The target was a DUF695 domain-containing protein from Betaproteobacteria: MQNSIRFFALLGWALLAGHAAADVQPKAPSPVVMVHFDYDEKDTARLRALERRLDRAVKRAGAGELGETELHRDGNDGYLYLYGASADRLYAVARPILKSSGWLTGMEVTLRRDAGAQTFPLRRDGAR

The starting binder was a 119-residue nanobody (VHH): QVQLVESGGGLVQPGGSLRLSCAASGRSFLLYWINWVRQPPGKGLEWVSGIFPFFGFTTYADSVEGRFTIIRDNDKKMVYLQMTSLKTEDTAVYYCARTSSPGSDLDYEGQGTQVTVSS

Backbone model:
Amino acid sequence: MQNSIRFFALLGWALLAGHAAADVQPKAPSPVVMVHFDYDEKDTARLRALERRLDRAVKRAGAGELGETELHRDGNDGYLYLYGASADRLYAVARPILKSSGWLTGMEVTLRRDAGAQTFPLRRDGAR
Amino acid sequence: QVQLVESGGGLVQPGGSLRLSCAASGRSFLLYWINWVRQPPGKGLEWVSGIFPFFGFTTYADSVEGRFTIIRDNDKKMVYLQMTSLKTEDTAVYYCARTSSPGSDLDYEGQGTQVTVSS
Repeated sequence: MQNSIRFFALLGWALLAGHAAADVQPKAPSPVVMVHFDYDEKDTARLRALERRLDRAVKRAGAGELGETELHRDGNDGYLYLYGASADRLYAVARPILKSSGWLTGMEVTLRRDAGAQTFPLRRDGAR
Repeated sequence: QVQLVESGGGLVQPGGSLRLSCAASGRSFLLYWINWVRQPPGKGLEWVSGIFPFFGFTTYADSVEGRFTIIRDNDKKMVYLQMTSLKTEDTAVYYCARTSSPGSDLDYEGQGTQVTVSS
């Protein structure tokens, strides 16, 4: 299910320089690493184990945390969301765990940097 | 395996408006840039605009900025190009194409949609 929470940032530092201006604060951060993957209900236990491994690893590294996984039954797919300050650091921690998950197929990774994003495929270890 | 189908082209007069549609099917719609590109008569492909549907980031070529607006409807897996203040040099076949980032390798699959701007 797509989360429609939008981030609002005050643009223009003049609004913060002491003139009367309305503040718009972000309600929640958005993810900076997303992993889209093929998913089938038979893999639920494997997915939960992967989630625990990822969350533990990124927290231990001080890189961030794993958010709630989004699953789409009609497309047989899902999204993992990682939150933190640096997409590159989060991905460096997550990548070996993702690649070692032999059941995980169709992975596509999105890295958010500043106002841009880039998506690329990721093959698990042993895939042709 | 995203398939993209363009529609909405037509004949308009200079200064007119037109809205193109790009219908996506398949998975991964949200996580790739959806771009409009065009091919004017006798010329090569020209990138026009792009959007990243999950975050709503947009980019435009200088030649269309201020006149064209790229719009998403994620629930319907649609991307639109709202064109206003059309000029004869906007005449082209318009394609939508998916890319990993703006300016990466373009991979268009549809037949395109013809836009003709003439008096």

The site comprised target strands carrying Met34, His36, Asp38, Tyr79, Tyr81, Glu108, Arg112 and Ala117 to Thr119, along with loop residues such as Pro31 and Gly116. All structures and binding outcomes here were computed, and none was checked by experiment.

Numbering runs sequentially along each chain rather than by an antibody scheme, and residues belong to the binder unless marked as the target's. Each step was made on the best design so far, called the reference. The first reference was the starting nanobody, which had no reliable placement on the target.

## Step 1: Leu30→Ile

The Leu30→Ile variant was predicted to bind about as strongly as the reference. Isoleucine kept the size and hydrophobicity of leucine and only grazed target Tyr79, apparently too little to matter. Leu30 stayed.

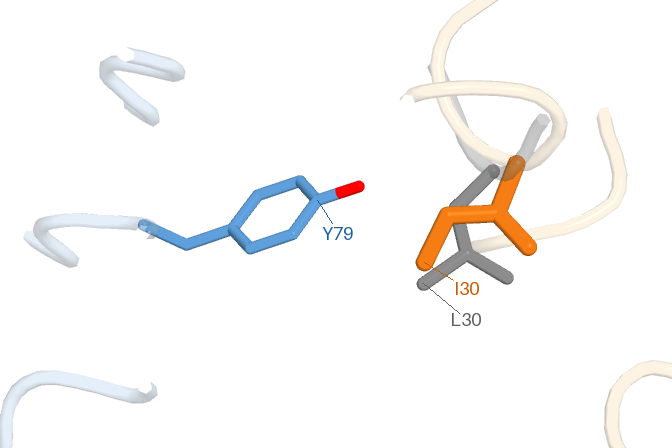
Leu30→Ile is shown near target Tyr79, with the old side chain gray, the new one orange and the target blue. Only one of the repeated predictions is pictured each time, with dashes for its possible hydrogen bonds; the text counts only contacts that most of the models share.

## Step 2: Arg27→Asp

Arg27→Asp, placed in the reference, was modelled as unfavorable to binding. It reversed a charge, but neither design docked convincingly, so no contact explained the loss. Arg27 stayed.

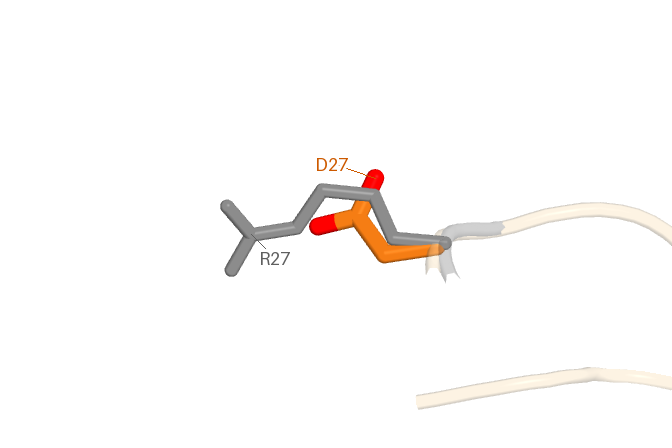
Arg27→Asp is shown with no target residue close enough to draw.

## Step 3: Phe52→Trp

With Phe52→Trp, the binder was predicted to underperform the reference. Its placement remained uncertain, leaving no structural explanation for the cost of the larger ring. The replacement was dropped.

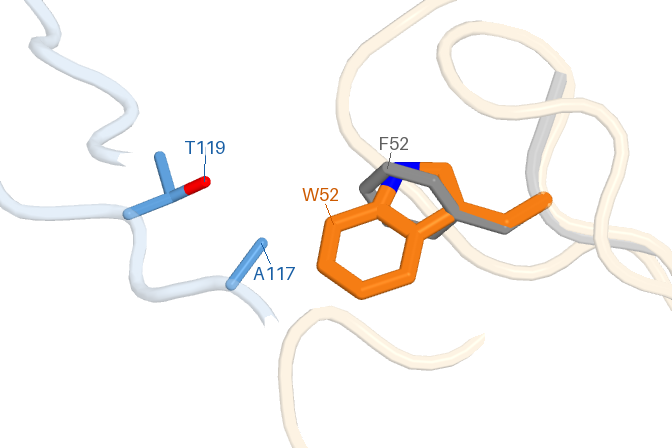
Phe52→Trp is shown with target Ala117 and Thr119.

## Step 4: Leu31→Ile/Ile34→Met/Phe52→His

The prediction for Leu31→Ile/Ile34→Met/Phe52→His was a large improvement, and this variant became the reference. A defined interface appeared. Ile31, in the first binding loop, nestled against target Met34, His36, Tyr79, Glu108 and Thr119, and made a backbone hydrogen bond to that threonine. His52 rested on target Ala117, while the binder's Met34 made no lasting contact.

The branched isoleucine and the smaller ring at 52 may have fitted the strands better, and methionine may have acted within the nanobody's core. Because they came together, none could be credited alone.

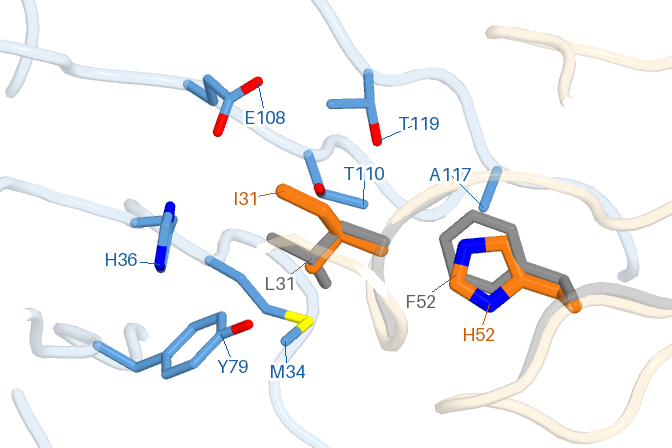
Leu31→Ile and Phe52→His are shown with target Met34, His36, Tyr79, Glu108, Ala117 and Thr119.

## Step 5: Phe57→Asp

Against the target, the Phe57→Asp variant was predicted to perform better than the reference, and took its place. Phe57 had lain against target Arg112, Ala115 and Gly116, whereas Asp57 formed a salt bridge with the arginine. Pairing with that positive charge was probably worth more than covering it with a ring. The binder also shifted, bringing Pro102 onto target Gly116 and taking Ile31 off target Tyr79.

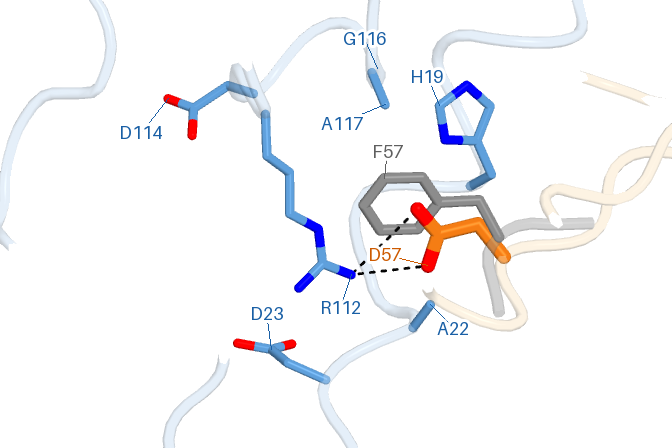
Phe57→Asp is shown with target residues including Arg112, Gly116 and Ala117.

## Step 6: Thr59→Gly

The Thr59→Gly variant was expected to bind about as well as the reference. Thr59 had no stable partner, so losing its side chain probably cost little. Gly59 brushed target Leu16 and Ile31 regained target Tyr79, without a net benefit. Thr59 stayed.

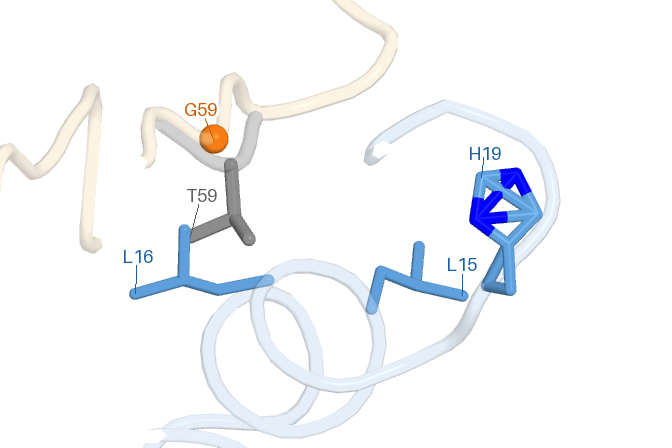
Thr59→Gly is shown with target Leu15, Leu16 and His19.

## Step 7: Arg27→Ile/Tyr32→Phe/Asp57→Tyr

Arg27→Ile/Tyr32→Phe/Asp57→Tyr was computed to be strongly unfavorable to binding and was discarded. In the reference, Arg27 lay against target His36 and paired with target Asp38. Tyr32 hydrogen-bonded to target Glu108 and leaned on target Thr119, and Asp57 paired with target Arg112. The variant lacked both charges and the hydroxyl at 32, and had no dependable pose. The loss of polar pairing was a likely cause, though each replacement's share was unknown.

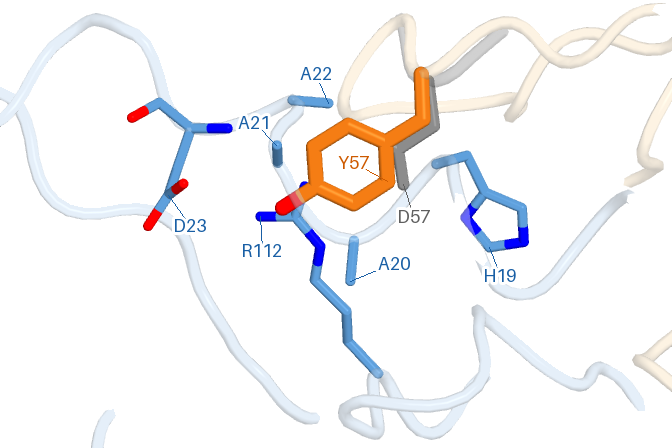
Asp57→Tyr is shown with target His19 to Asp23 and Arg112.

## Step 8: Ser28→Gly/Ile31→Leu/Pro102→Ser

With Ser28→Gly/Ile31→Leu/Pro102→Ser, the binder was predicted to fall far short of the reference. Glycine gave up Ser28's hydrogen bonds to target His36 and Glu108. Leu31 kept the backbone bond to target Thr119, but traded contact with target Met34 for target His36 and Tyr79. Ser102 lost proline's contact with target Gly116.

As the binder moved, Phe55 left target Met34, Ser101 left target Gln118, and Ser100 lost its backbone hydrogen bond with target Thr119. New contacts from Arg27 to target Asp77 and Trp47 to target Leu10 evidently did not compensate. No single replacement could be blamed, and none was kept.

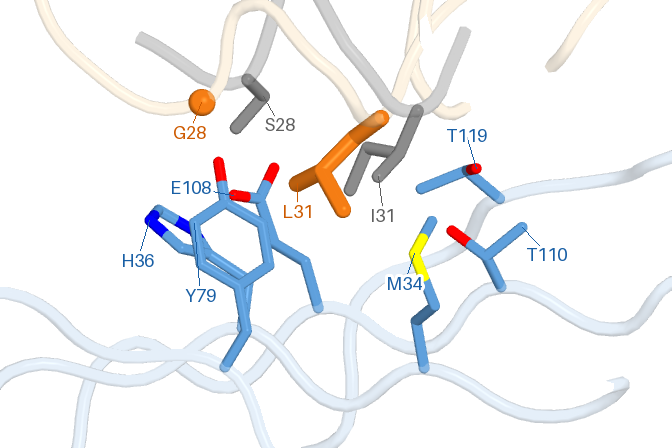
Ile31→Leu and Ser28→Gly are shown with target Met34, His36, Tyr79, Glu108 and Thr119.

## Step 9: Asn35→Ser

Asn35→Ser amounted to a predicted setback. Asn35, just past the first binding loop, had only skimmed target Trp13, and the shorter serine held no contact. The binder shifted and Phe55 reached target Ser30. These small changes did not explain the loss, and Asn35 stayed.

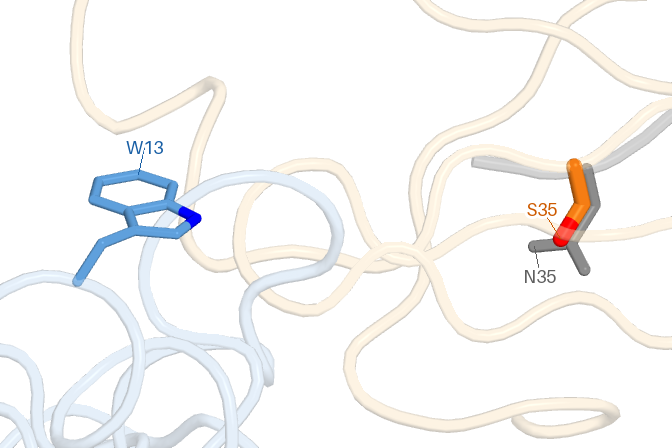
Asn35→Ser is shown with target Trp13.

## Step 10: Gly103→Leu

The Gly103→Leu variant performed on par with the reference in the prediction. Gly103, in the third binding loop, had grazed target Trp13, and leucine found no steady partner for its added bulk. The pose moved, exchanging Pro102's contact with target Gly116 for one between Ile31 and target Tyr79. Gly103 stayed.

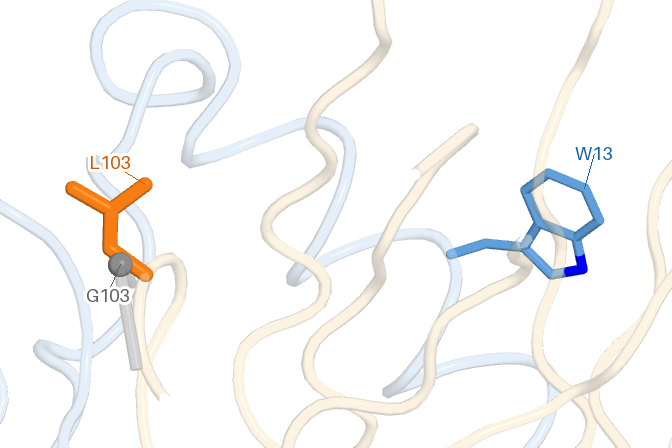
Gly103→Leu is shown with target Trp13.

## Step 11: Arg27→Lys/His52→Tyr/Asp57→Leu

The Arg27→Lys/His52→Tyr/Asp57→Leu variant was predicted to bind far less strongly than the reference, and could no longer be placed reliably. Lysine kept the charge but not the flat guanidinium group of Arg27, which had met target His36 and Asp38. Tyrosine may have been too large beside target Ala117, and leucine could not form the salt bridge to target Arg112. These effects could not be separated, and all three replacements were dropped.

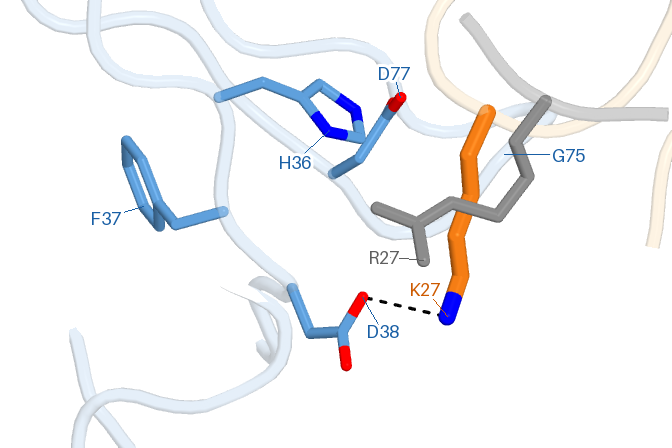
Arg27→Lys is shown with target residues including His36, Asp38 and Asp77.

## Step 12: Asp57→Asn

Placed in the reference, Asp57→Asn was modelled as unfavorable to binding. The salt bridge gave way to glancing contacts with target Ala22 and Arg112, while Ile31 gained target Tyr79 and Pro102 lost target Gly116. Since asparagine is a neutral near match for aspartate in shape, the result pointed to charge as the useful feature. Asp57 stayed.

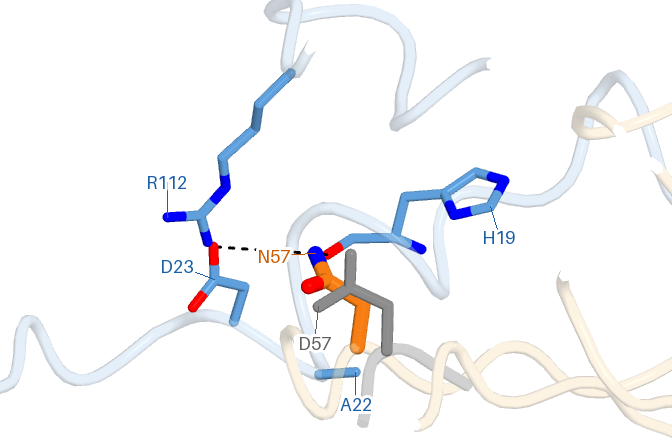
Asp57→Asn is shown with target His19, Ala22, Asp23 and Arg112.

## Step 13: Asp57→Tyr

With Asp57→Tyr alone, the binder was computed to underperform the reference. Tyr57 settled against target Gly116, which Pro102 left, and the shifted pose brought Arg27 to target Asp77 and Ile31 to target Tyr79. Aromatic packing again seemed a poor substitute for the salt bridge, and Asp57 stayed. The loss was milder than in step 7, suggesting that the replacements at 27 or 32 had added harm there.

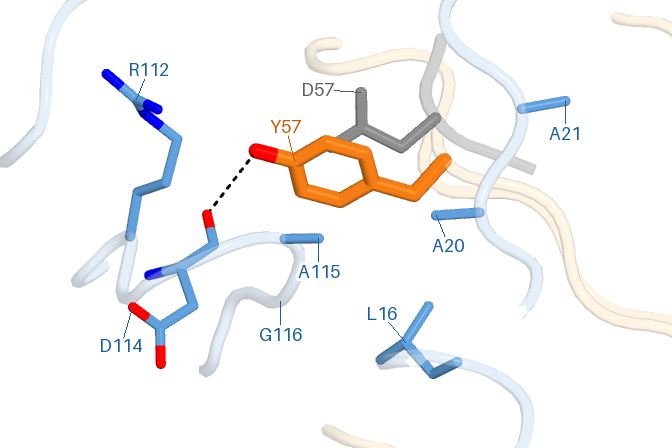
Asp57→Tyr is shown with target residues including Arg112, Ala115 and Gly116.

## Step 14: Leu106→Ile

Leu106→Ile amounted to a predicted improvement and gave the new reference. Leu106, late in the third binding loop, had brushed target Phe7, whereas Ile106 made no persistent contact, and the pose shifted. Branching nearer the backbone may have influenced the loop's shape, but the contacts did not explain the gain.

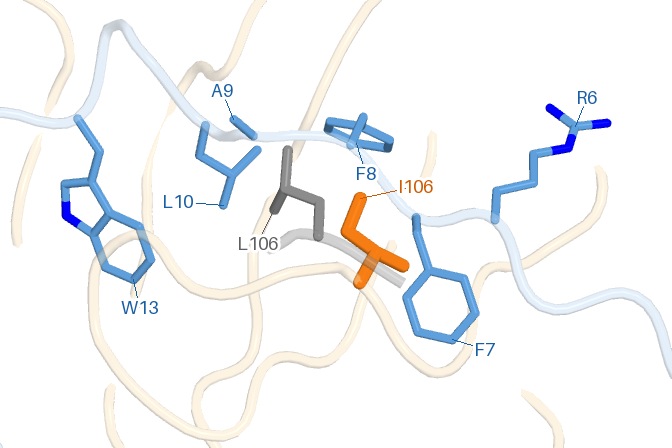
Leu106→Ile is shown with target Arg6 to Leu10 and Trp13.

## Step 15: Pro102→Asn

Against the target, the Pro102→Asn variant was predicted to perform far worse than the reference. Asparagine lost the contact with target Gly116, and the binder moved. Although Ile31 gained target Tyr79, Ser100 lost its backbone bond with target Thr119 and Ser101 came off target Gln118. Proline restricts the backbone, so it probably held this loop in a shape that could pair with the target strand. Pro102 stayed.

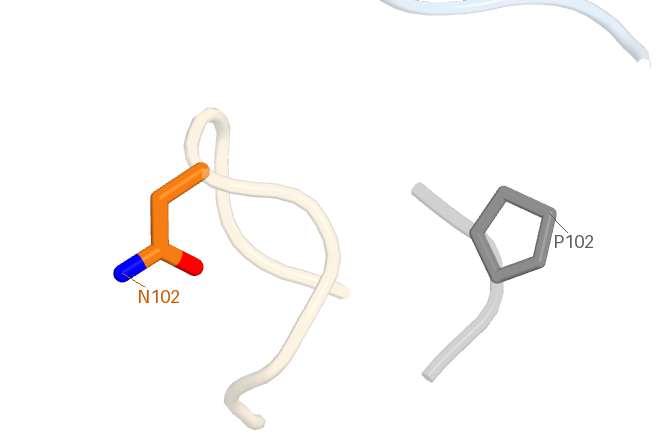
Pro102→Asn is shown with no target residue near enough to draw.

## Step 16: Phe55→Glu

The Phe55→Glu variant was expected to bind much more weakly than the reference. Phe55, in the second binding loop, had covered target Met34, Arg112 and Ala117, and with glutamate no credible pose remained. Despite the nearby arginine, this spot seemed to need a broad nonpolar surface, and burying a charge there would be costly. Phe55 stayed.

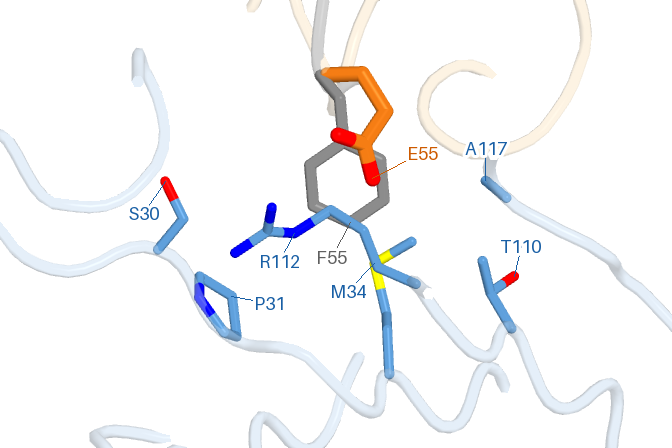
Phe55→Glu is shown with target residues including Met34, Arg112 and Ala117.

## Step 17: Ser101→Ala/Pro102→Leu/Ile106→Thr

Ser101→Ala/Pro102→Leu/Ile106→Thr was modelled as highly unfavorable to binding and was discarded. Ser101 and Pro102 had rested on target Gln118 and Gly116, but Ala101 and Leu102 merely grazed target Thr119 and Gln118. In the shifted pose, Thr106 met target Phe7, Ile31 met target Tyr79, and Arg27 hydrogen-bonded to the backbone of target Asn76.

Ser100 lost its backbone bond with target Thr119, as in every variant lacking Pro102. That made the missing proline a likely contributor, without clearing the other two replacements.

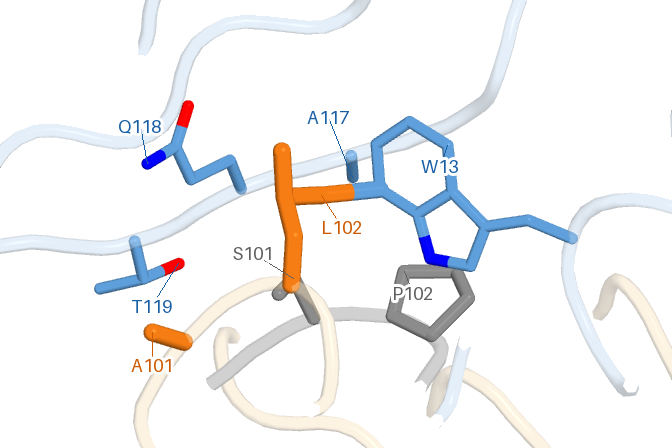
Pro102→Leu and Ser101→Ala are shown with target Trp13, Ala117, Gln118 and Thr119.

## Step 18: Asp105→Gln

With Asp105→Gln, the binder was predicted to perform like the reference. The pose shifted, but neither side chain engaged the target steadily, so this charge appeared dispensable. Asp105 stayed.

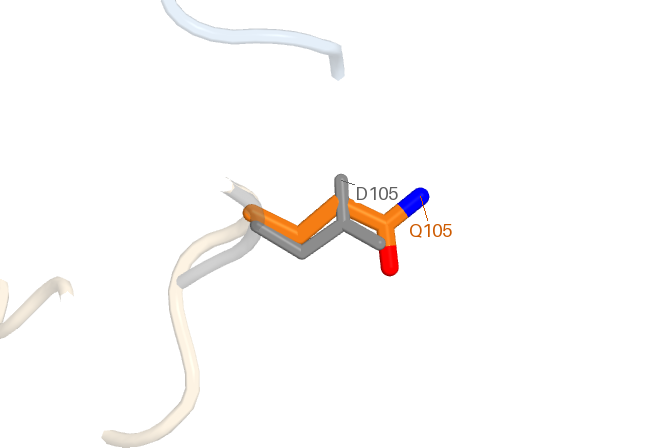
Asp105→Gln is shown with no target residue within drawing range.

## The resulting design

The best design came from step 14 and carried Leu31→Ile/Ile34→Met/Phe52→His/Phe57→Asp/Leu106→Ile. It was predicted to bind far better than the starting nanobody, with a confidently modelled interface.

Its sequence was: QVQLVESGGGLVQPGGSLRLSCAASGRSFLIYWMNWVRQPPGKGLEWVSGIHPFFGDTTYADSVEGRFTIIRDNDKKMVYLQMTSLKTEDTAVYYCARTSSPGSDIDYEGQGTQVTVSS

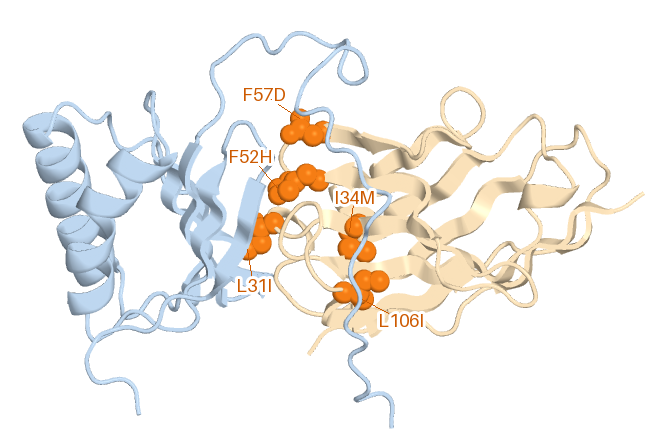
The whole complex is shown with the target pale blue, the binder pale orange and the side chains that differ from the start as orange spheres.

## What the predictions favored

The predictions favored nonpolar cover for target Met34 and its neighbors, supplied by branched Ile31 and aromatic Phe54 and Phe55, with compact His52 against target Ala117. Complementary charges flanked this patch, with Arg27 facing target Asp38 and Asp57 facing target Arg112. The hydroxyl-bearing Ser28 and Tyr32 hydrogen-bonded to target Glu108, and Ser28 also to target His36. Trp33 bonded to the backbone of target Ala117, while Ser100, Ser101 and Pro102 lay along target Gly116 to Thr119.

Among these contacts, single replacements best supported a negative charge at 57, a nonpolar ring at 55 and proline at 102. The others rested mainly on modelled structures or combined replacements. Away from the main contacts, Asn35 and Ile106 were preferred for unclear reasons. The predictions argued against neutralizing 57, putting an acid at 55, stripping several polar partners at once, or loosening the third loop's backbone pairing with target Thr119.